Q: The target is the PTS EIIB type-4 domain-containing protein from Anaerolineae bacterium SM23_84.

Target sequence: MTRVALVRIDDRLIHGQVVVKWLRYLDCSEILIVDNELWRDDFMHNVLRLAAPPSVRVQVAPVQQAAEHLQLLDNAKGDDRRRSLVLLRSPQAALQLFDGGFHFSQLNVGGLAAGPDSIRLYKSVSANADQITALDELRNRGVRVYFQTVPDERAAEMSQLLPAACQRRCSLADP

Starting minibinder: MTMSIKKKSKNVYLVKLKYKNIGIEFDYNSKKKTVDKFKLSFKDSDGKEEITKLTEKQKEKLKKLLLEYFEKNEQ

Modelled complex:
């Protein structure tokens, strides 16, 4: 068991019963929100901290600081039994976190809102080409990318849902 | 963050705060200096607004935070 229990993309961050279900399922006492914009907003940080369950600590950090922290936490041998849920708002932030030095092996994609030129990938997950490229880059780095909104539903693997995304990545062979 | 304010009645104003897909709205009573009927919501990918369920202790703390924020930014 790692001290980082899950790395999850959910652009709604701390919302309703979904987050509570994951915290309980994973036995997490900490949420680390990784976002380069939100970490500067003390008011929104306080709103999110107060919206989380009282027993759960919420921290917000920019991507590079989070990568360094999580890398140190993952290497620690102490008696610290805290388990963290890592939340990201975008596939690009997840790729930056990985390339910043925290080499997670699995990425849960639970929520990503539709935007310009996006396609629906799974339930509450829509992505544009750049976001799909970032997810594919993570898969190429060995990360299992899967879609799952709540813990008690069956996970769906990205490769099984997006044959067109695989074809598109191959046609962009000159990055 | 955007803020909009609309008068509902004498001394009562509907305040809406929006930060990306996160919404906060509440009634501000300018005579009593209180916050009531607040909602914290998140908009999902289908455009549906999901209201966060909060305990009474969480609600009390958020009311204080909102009152301080609104009065600091009321000019």
């Amino acid at each position: 068991m790692t001290r980082v229990a899950l790395v999850r993309i959910d652009d709604r961050l701390i919302h309703g019963q979904v987050v509570v279900k994951w915290l309980r399922y994973l036995d997490c006492s900490e949420i680390l929100i990784v976002d380069n914009e939100l970490w500067r907003d003390d008011f929104m940080h306080n709103v999110l901290r107060l919206a989380a369950p009282p027993s759960v600590r919420v921290q917000v950090a920019p991507v590079q600081q989070a990568a360094e922290h999580l890398q140190l936490l993952d290497n620690a041998k102490g008696d610290d039994r805290r388990r963290s849920l890592v939340l990201l708002r975008s596939p690009q932030a997840a790729l930056q976190l990985f390339d910043g030095g925290f080499h997670f092996s699995q990425l849960n994609v639970g929520g990503l809102a539709a935007g310009p030129d996006s396609i629906r990938l799974y339930k509450s997950v829509s992505a544009n080409a750049d976001q799909i490229t970032a997810l594919d880059e993570l898969r190429n780095r060995g990360v299992r990318v899967y879609f799952q909104t709540v813990p008690d539903e069956r996970a769906a693997e990205m490769s099984q849902l997006l044959p067109a995304a695989c074809q598109r990545r191959c046609s962009l062979a000159d990055p | 963050m955007t803020m909009s304010i609309k008068k509902k009645s004498k001394n009562v104003y509907l305040v809406k705060l929006k930060y990306k897909n996160i919404g906060i709205e509440f009634d501000y009573n300018s005579k009593k200096k209180t916050v009531d009927k607040f909602k914290l919501s998140f908009k999902d990918s289908d455009g549906k607004e999901e209201i966060t369920k909060l305990t009474e202790k969480q609600k009390e703390k958020l009311k204080k935070l909102l009152l301080e924020y609104f009065e600091k930014n009321e000019q």

A: All structures and binding outcomes here are computed rather than measured, so they may be mistaken.

Q: Binder Leu54, in a loop, grazes target Ala51. Should I expect L54Y to boost binding?

A: No, expect about the same binding, so the starting design remains the parent for the next round. Tyrosine only brushes target Leu50, probably too lightly to matter.

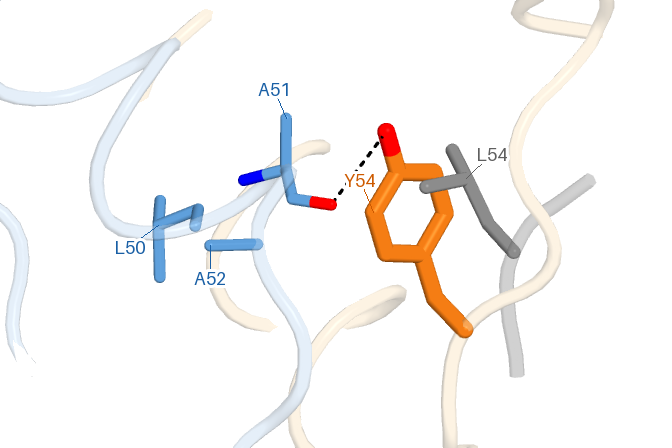
L54Y near target Leu50, Ala51 and Ala52, with the old side chain gray, the new one orange and target residues blue. These views use one predicted model apiece and draw its polar contacts as dashes; the text goes by what most predictions agree on, which may be fewer bonds.

Q: Leu65, on the binder's helix, rests against target Phe43, Asn46 and Val47. How does L65S compare with the parent in affinity?

A: It is predicted to fall far short and is dropped. No reliable bound arrangement emerges. Small, polar serine probably cannot replace leucine's fit against this largely hydrophobic patch.

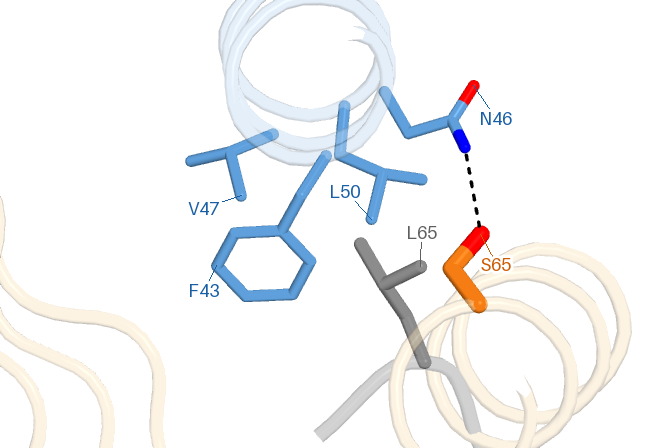
L65S beside target Phe43, Asn46, Val47 and Leu50.

Q: On the binder's strands, Phe42 contacts target Arg12, Ile14, His15 and Leu48, while Glu50 skims Arg12 and His15. Is F42L/E50Q tolerated without loss of affinity?

A: No, predicted affinity drops sharply, and the parent stays. The binder's placement becomes uncertain. Losing the ring, the charge or both could be responsible.

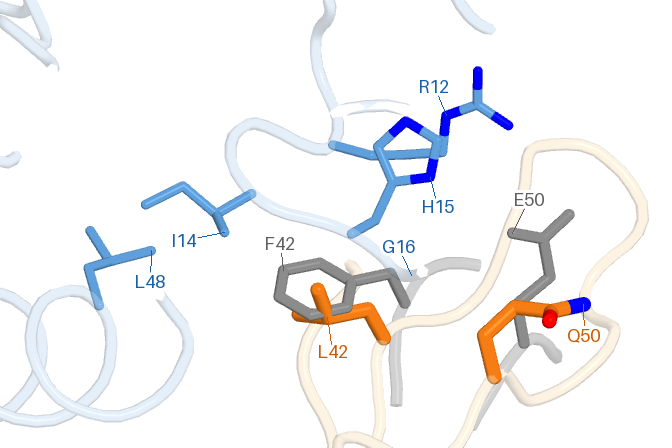
F42L/E50Q with target Arg12, Ile14, His15 and Leu48.

Q: Binder loop residue Thr52 has no steady target contact. Does T52Y leave the target bound more firmly?

A: Yes, far more firmly in the prediction, and it becomes the parent. Tyr52 hydrogen-bonds to target Arg12's backbone and lies against Ile14 and His15. Binder Phe42 trades those two residues for target Asp11 and Ala113. Tyrosine's reach and hydroxyl probably supply an anchor that threonine is too short to provide.

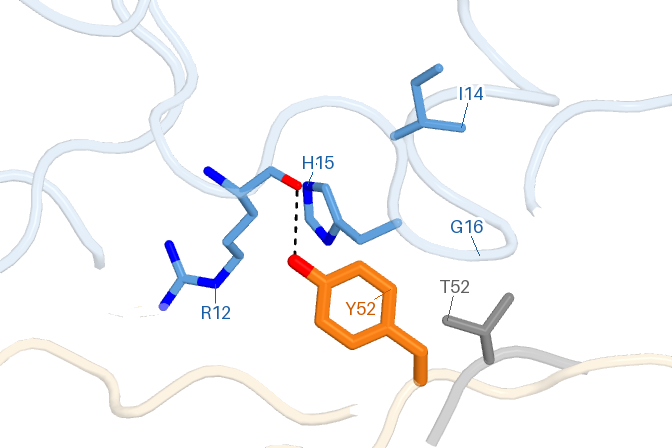
T52Y with target Arg12, Ile14, His15 and Gly16.

Q: Leu62, on the binder's helix, touches target Val47 and Leu50. Does L62M help or hurt?

A: It helps predicted binding and is carried forward. Methionine touches the same residues, so the contacts alone don't explain the gain. Its flexible chain may fit them better.

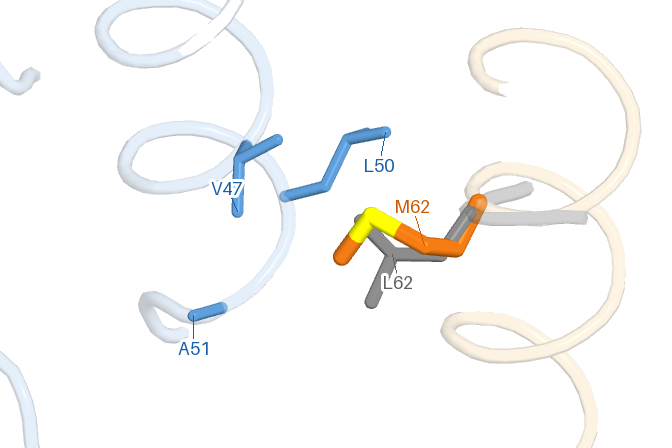
L62M beside target Val47, Leu50 and Ala51.

Q: Met3, on the binder's first strand, makes no consistent target contact. Should I expect M3K to boost binding?

A: No, expect a decline, so Met3 stays. Lysine makes no steady contact either, leaving the loss unexplained.

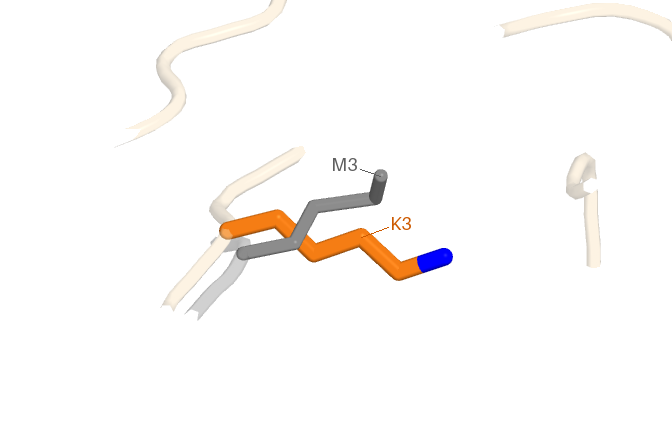
M3K, with no target residue near enough to draw.

Q: Binder Met62 sits against target Val47 and Leu50. How does M62E compare with the parent in affinity?

A: It falls far short in the prediction and is discarded. There is no dependable model of the complex, but burying a charge against these hydrophobic residues is probably costly.

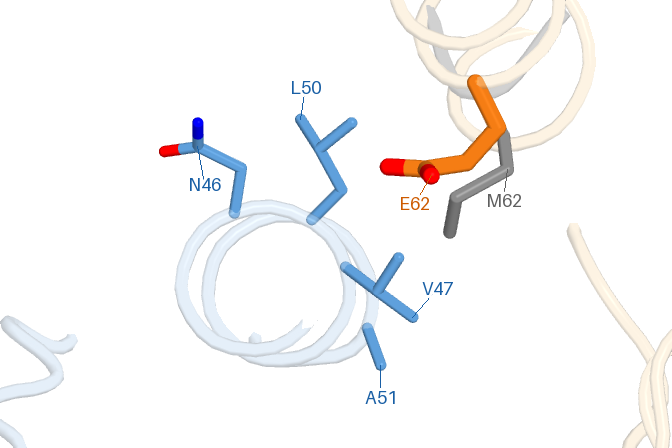
M62E laid onto the parent's pose, near target Asn46, Val47, Leu50 and Ala51.

Q: Binder Ser45, in a loop, just reaches target Ala114. Is S45W tolerated without loss of affinity?

A: No, a large loss is predicted, so serine stays. Tryptophan hydrogen-bonds to target Asp11 and contacts a broad patch including Asp10, Arg12, His15 and Ser124. However, binder Tyr19 loses its hydrogen bond to target Leu38, and binder Leu40 and Phe42 lose contact with target Val47 and Asp11, respectively. The bulky ring may wedge in at their expense.

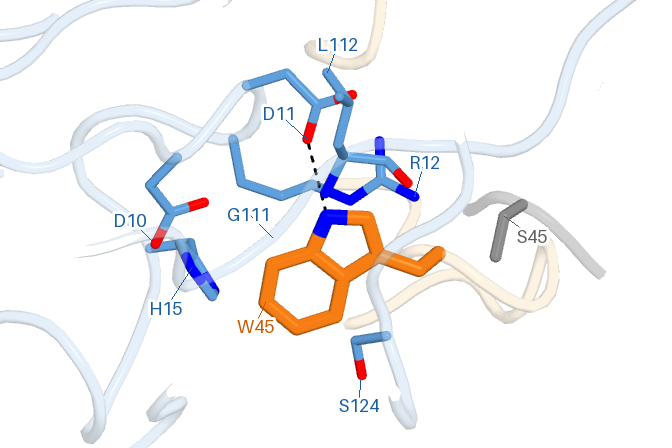
S45W among target Asp10, Asp11, Arg12, His15 and Ser124.

Q: Met1, at the binder's tip, leans on target Phe43 and Met44. Does M1E hold the target more firmly?

A: No, about as firmly by prediction, and the parent is retained. Glutamate gives up those contacts and sits near target Asp41, another negative charge. This suggests that the position contributes little.

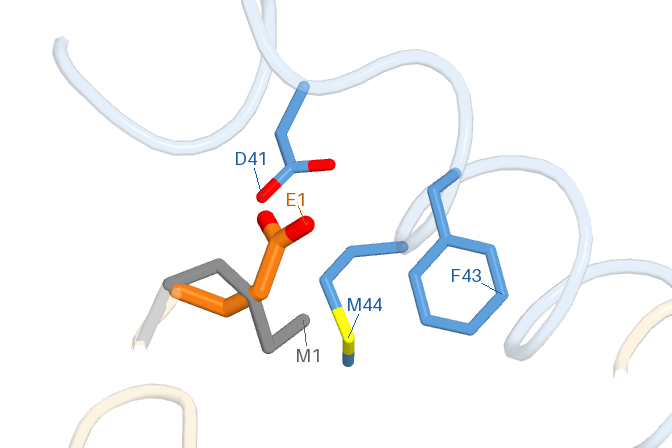
M1E near target Asp41, Phe43 and Met44.

Q: Binder Leu65 now meets target Phe43, Asn46, Val47 and Leu50. Does L65M help or hurt?

A: It hurts predicted binding and is set aside. Methionine keeps the same partners. Together with the serine result, this suggests that leucine's branched shape matters as well as its hydrophobicity.

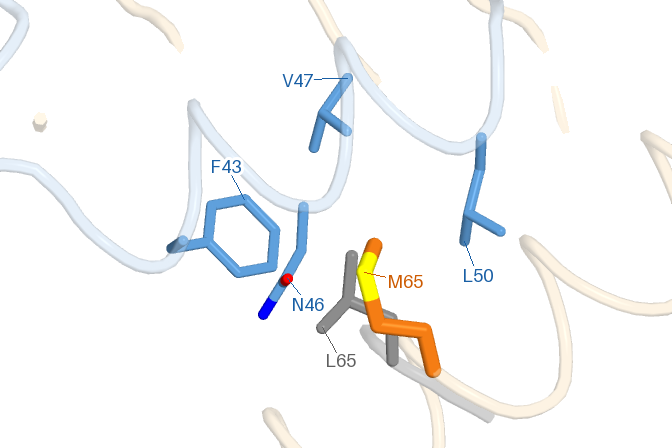
L65M against target Phe43, Asn46, Val47 and Leu50.

Q: Binder Ser45 still only grazes target Ala114. Should I expect S45M to boost binding?

A: No, expect little difference, so the parent stands. Methionine lies along target Ala114, Gly115 and Pro116. Its flexibility may avoid the disruption seen with tryptophan, but the added contact brings no evident benefit.

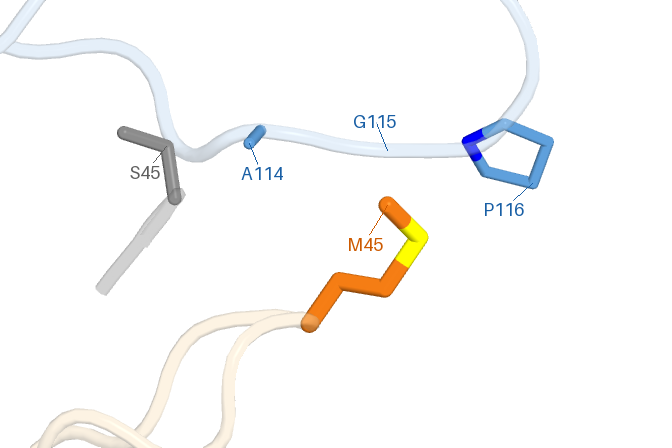
S45M near target Ala114, Gly115 and Pro116, with the parent laid onto the new pose.

Q: Gln58, on the binder's helix, hydrogen-bonds to the backbone of target Leu50 and Ala51. How does Q58R compare with the parent in affinity?

A: It is predicted to fall short and is not kept. Arginine bonds to the backbone of target Arg49, Leu50 and Ala52 and reaches Pro54. Meanwhile, binder Tyr19 loses its hydrogen bond, and binder Phe42 leaves target Asp11 and Ala113. Accommodating the longer side chain may shift the binder unfavorably.

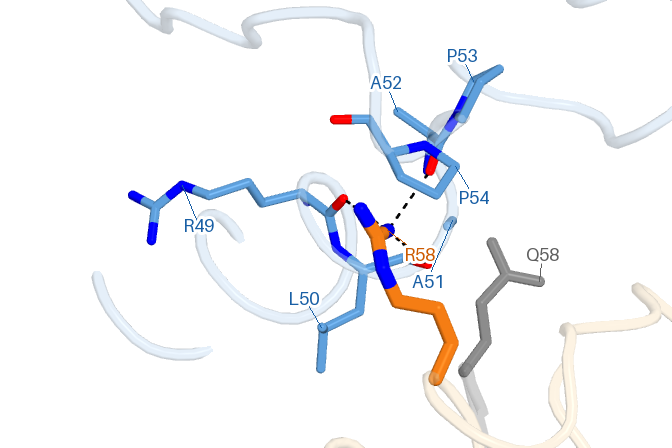
Q58R beside target Arg49 through Pro54.

Q: Binder helix residue Tyr69 rests on target Phe43. Is Y69F tolerated without loss of affinity?

A: Yes, with predicted affinity essentially unchanged, though the parent keeps tyrosine. Phenylalanine preserves the contact, so the hydroxyl appears dispensable.

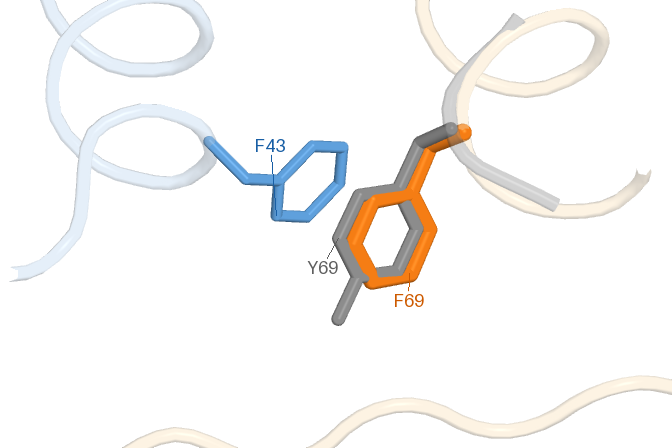
Y69F beside target Phe43.

Q: On the binder's second strand, Lys18 has no steady target contact, while Tyr19 touches target Leu38 and Met44 and hydrogen-bonds to Leu38's backbone. Does K18L/Y19E leave the target bound more firmly?

A: Yes, firmer binding is predicted, and both changes are carried forward. Glu19 loses the hydrogen bond but keeps the packing and forms a salt bridge with target Arg89. Leu18 makes no steady contact. The charge pairing is a plausible reason, but this round cannot separate the two changes.

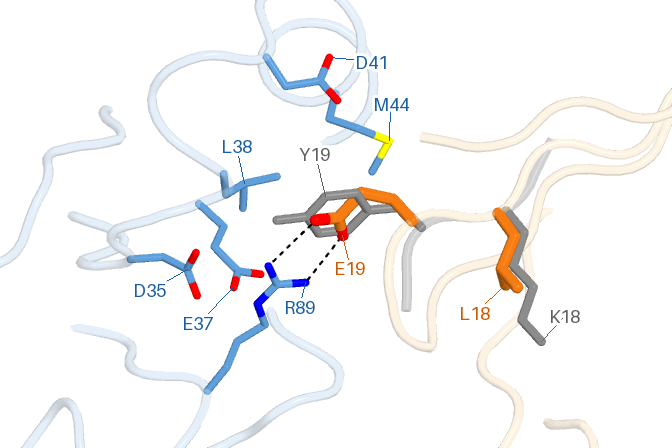
K18L/Y19E with target Glu37, Leu38, Met44 and Arg89.

Q: Binder strand residue Glu50 now forms a salt bridge with target Arg12. Does E50Q alone help or hurt?

A: It hurts predicted binding badly, so glutamate stays. Gln50 has no steady target contact, and binder Phe42 shifts from target Asp11 and Ala113 to His15. Since glutamine is similar in size, the missing charge is the likely cause. It may also contribute to the F42L/E50Q result, although that round has a different parent.

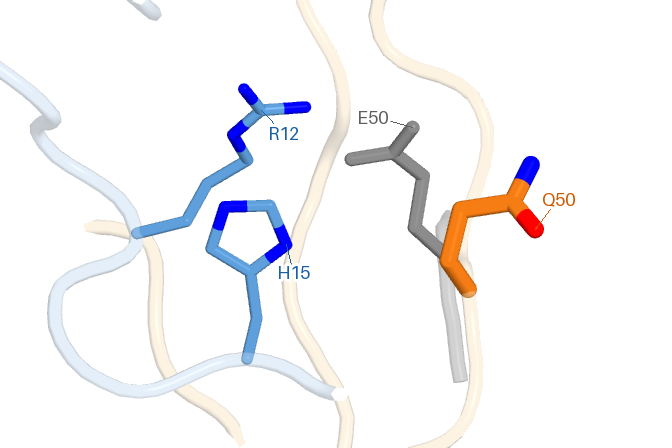
E50Q near target Arg12 and His15.

Q: Which design is best overall?

A: The one carrying K18L/Y19E/T52Y/L62M, which is predicted to bind far better than the start.

Final sequence: MTMSIKKKSKNVYLVKLLEKNIGIEFDYNSKKKTVDKFKLSFKDSDGKEEIYKLTEKQKEKMKKLLLEYFEKNEQ

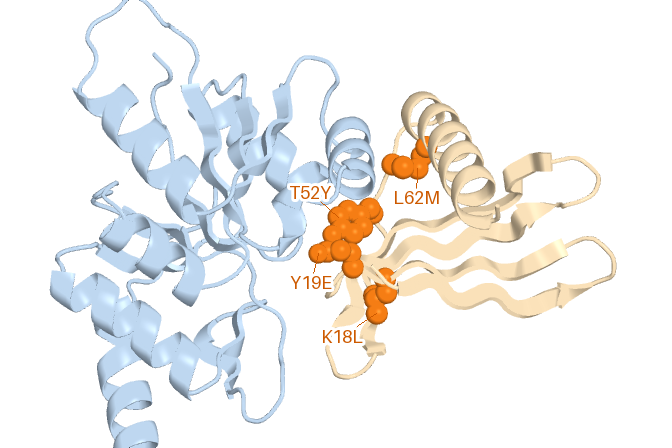
The final complex, with the target pale blue, the binder pale orange and side chains that differ from the start as orange spheres.

Q: What does this target want from a binder?

A: The predictions favor well-fitted hydrophobic side chains against the target's helical Phe43, Val47 and Leu50: leucine at binder position 65, methionine at 62, and either tyrosine or phenylalanine at 69. Nearby, they prefer glutamine to arginine at binder position 58 for bonding to the target's backbone.

At the target loop spanning Asp11 to His15, they favor binder Tyr52 and a negative charge at binder position 50 to pair with target Arg12. Binder Phe42 also sits on this loop, and binder Glu19 pairs with target Arg89, though neither's contribution is isolated.

They disfavor serine or methionine at binder position 65, glutamate at 62, lysine at 3 and tryptophan at 45. Extra contacts offer no predicted advantage in themselves, especially when they displace existing ones.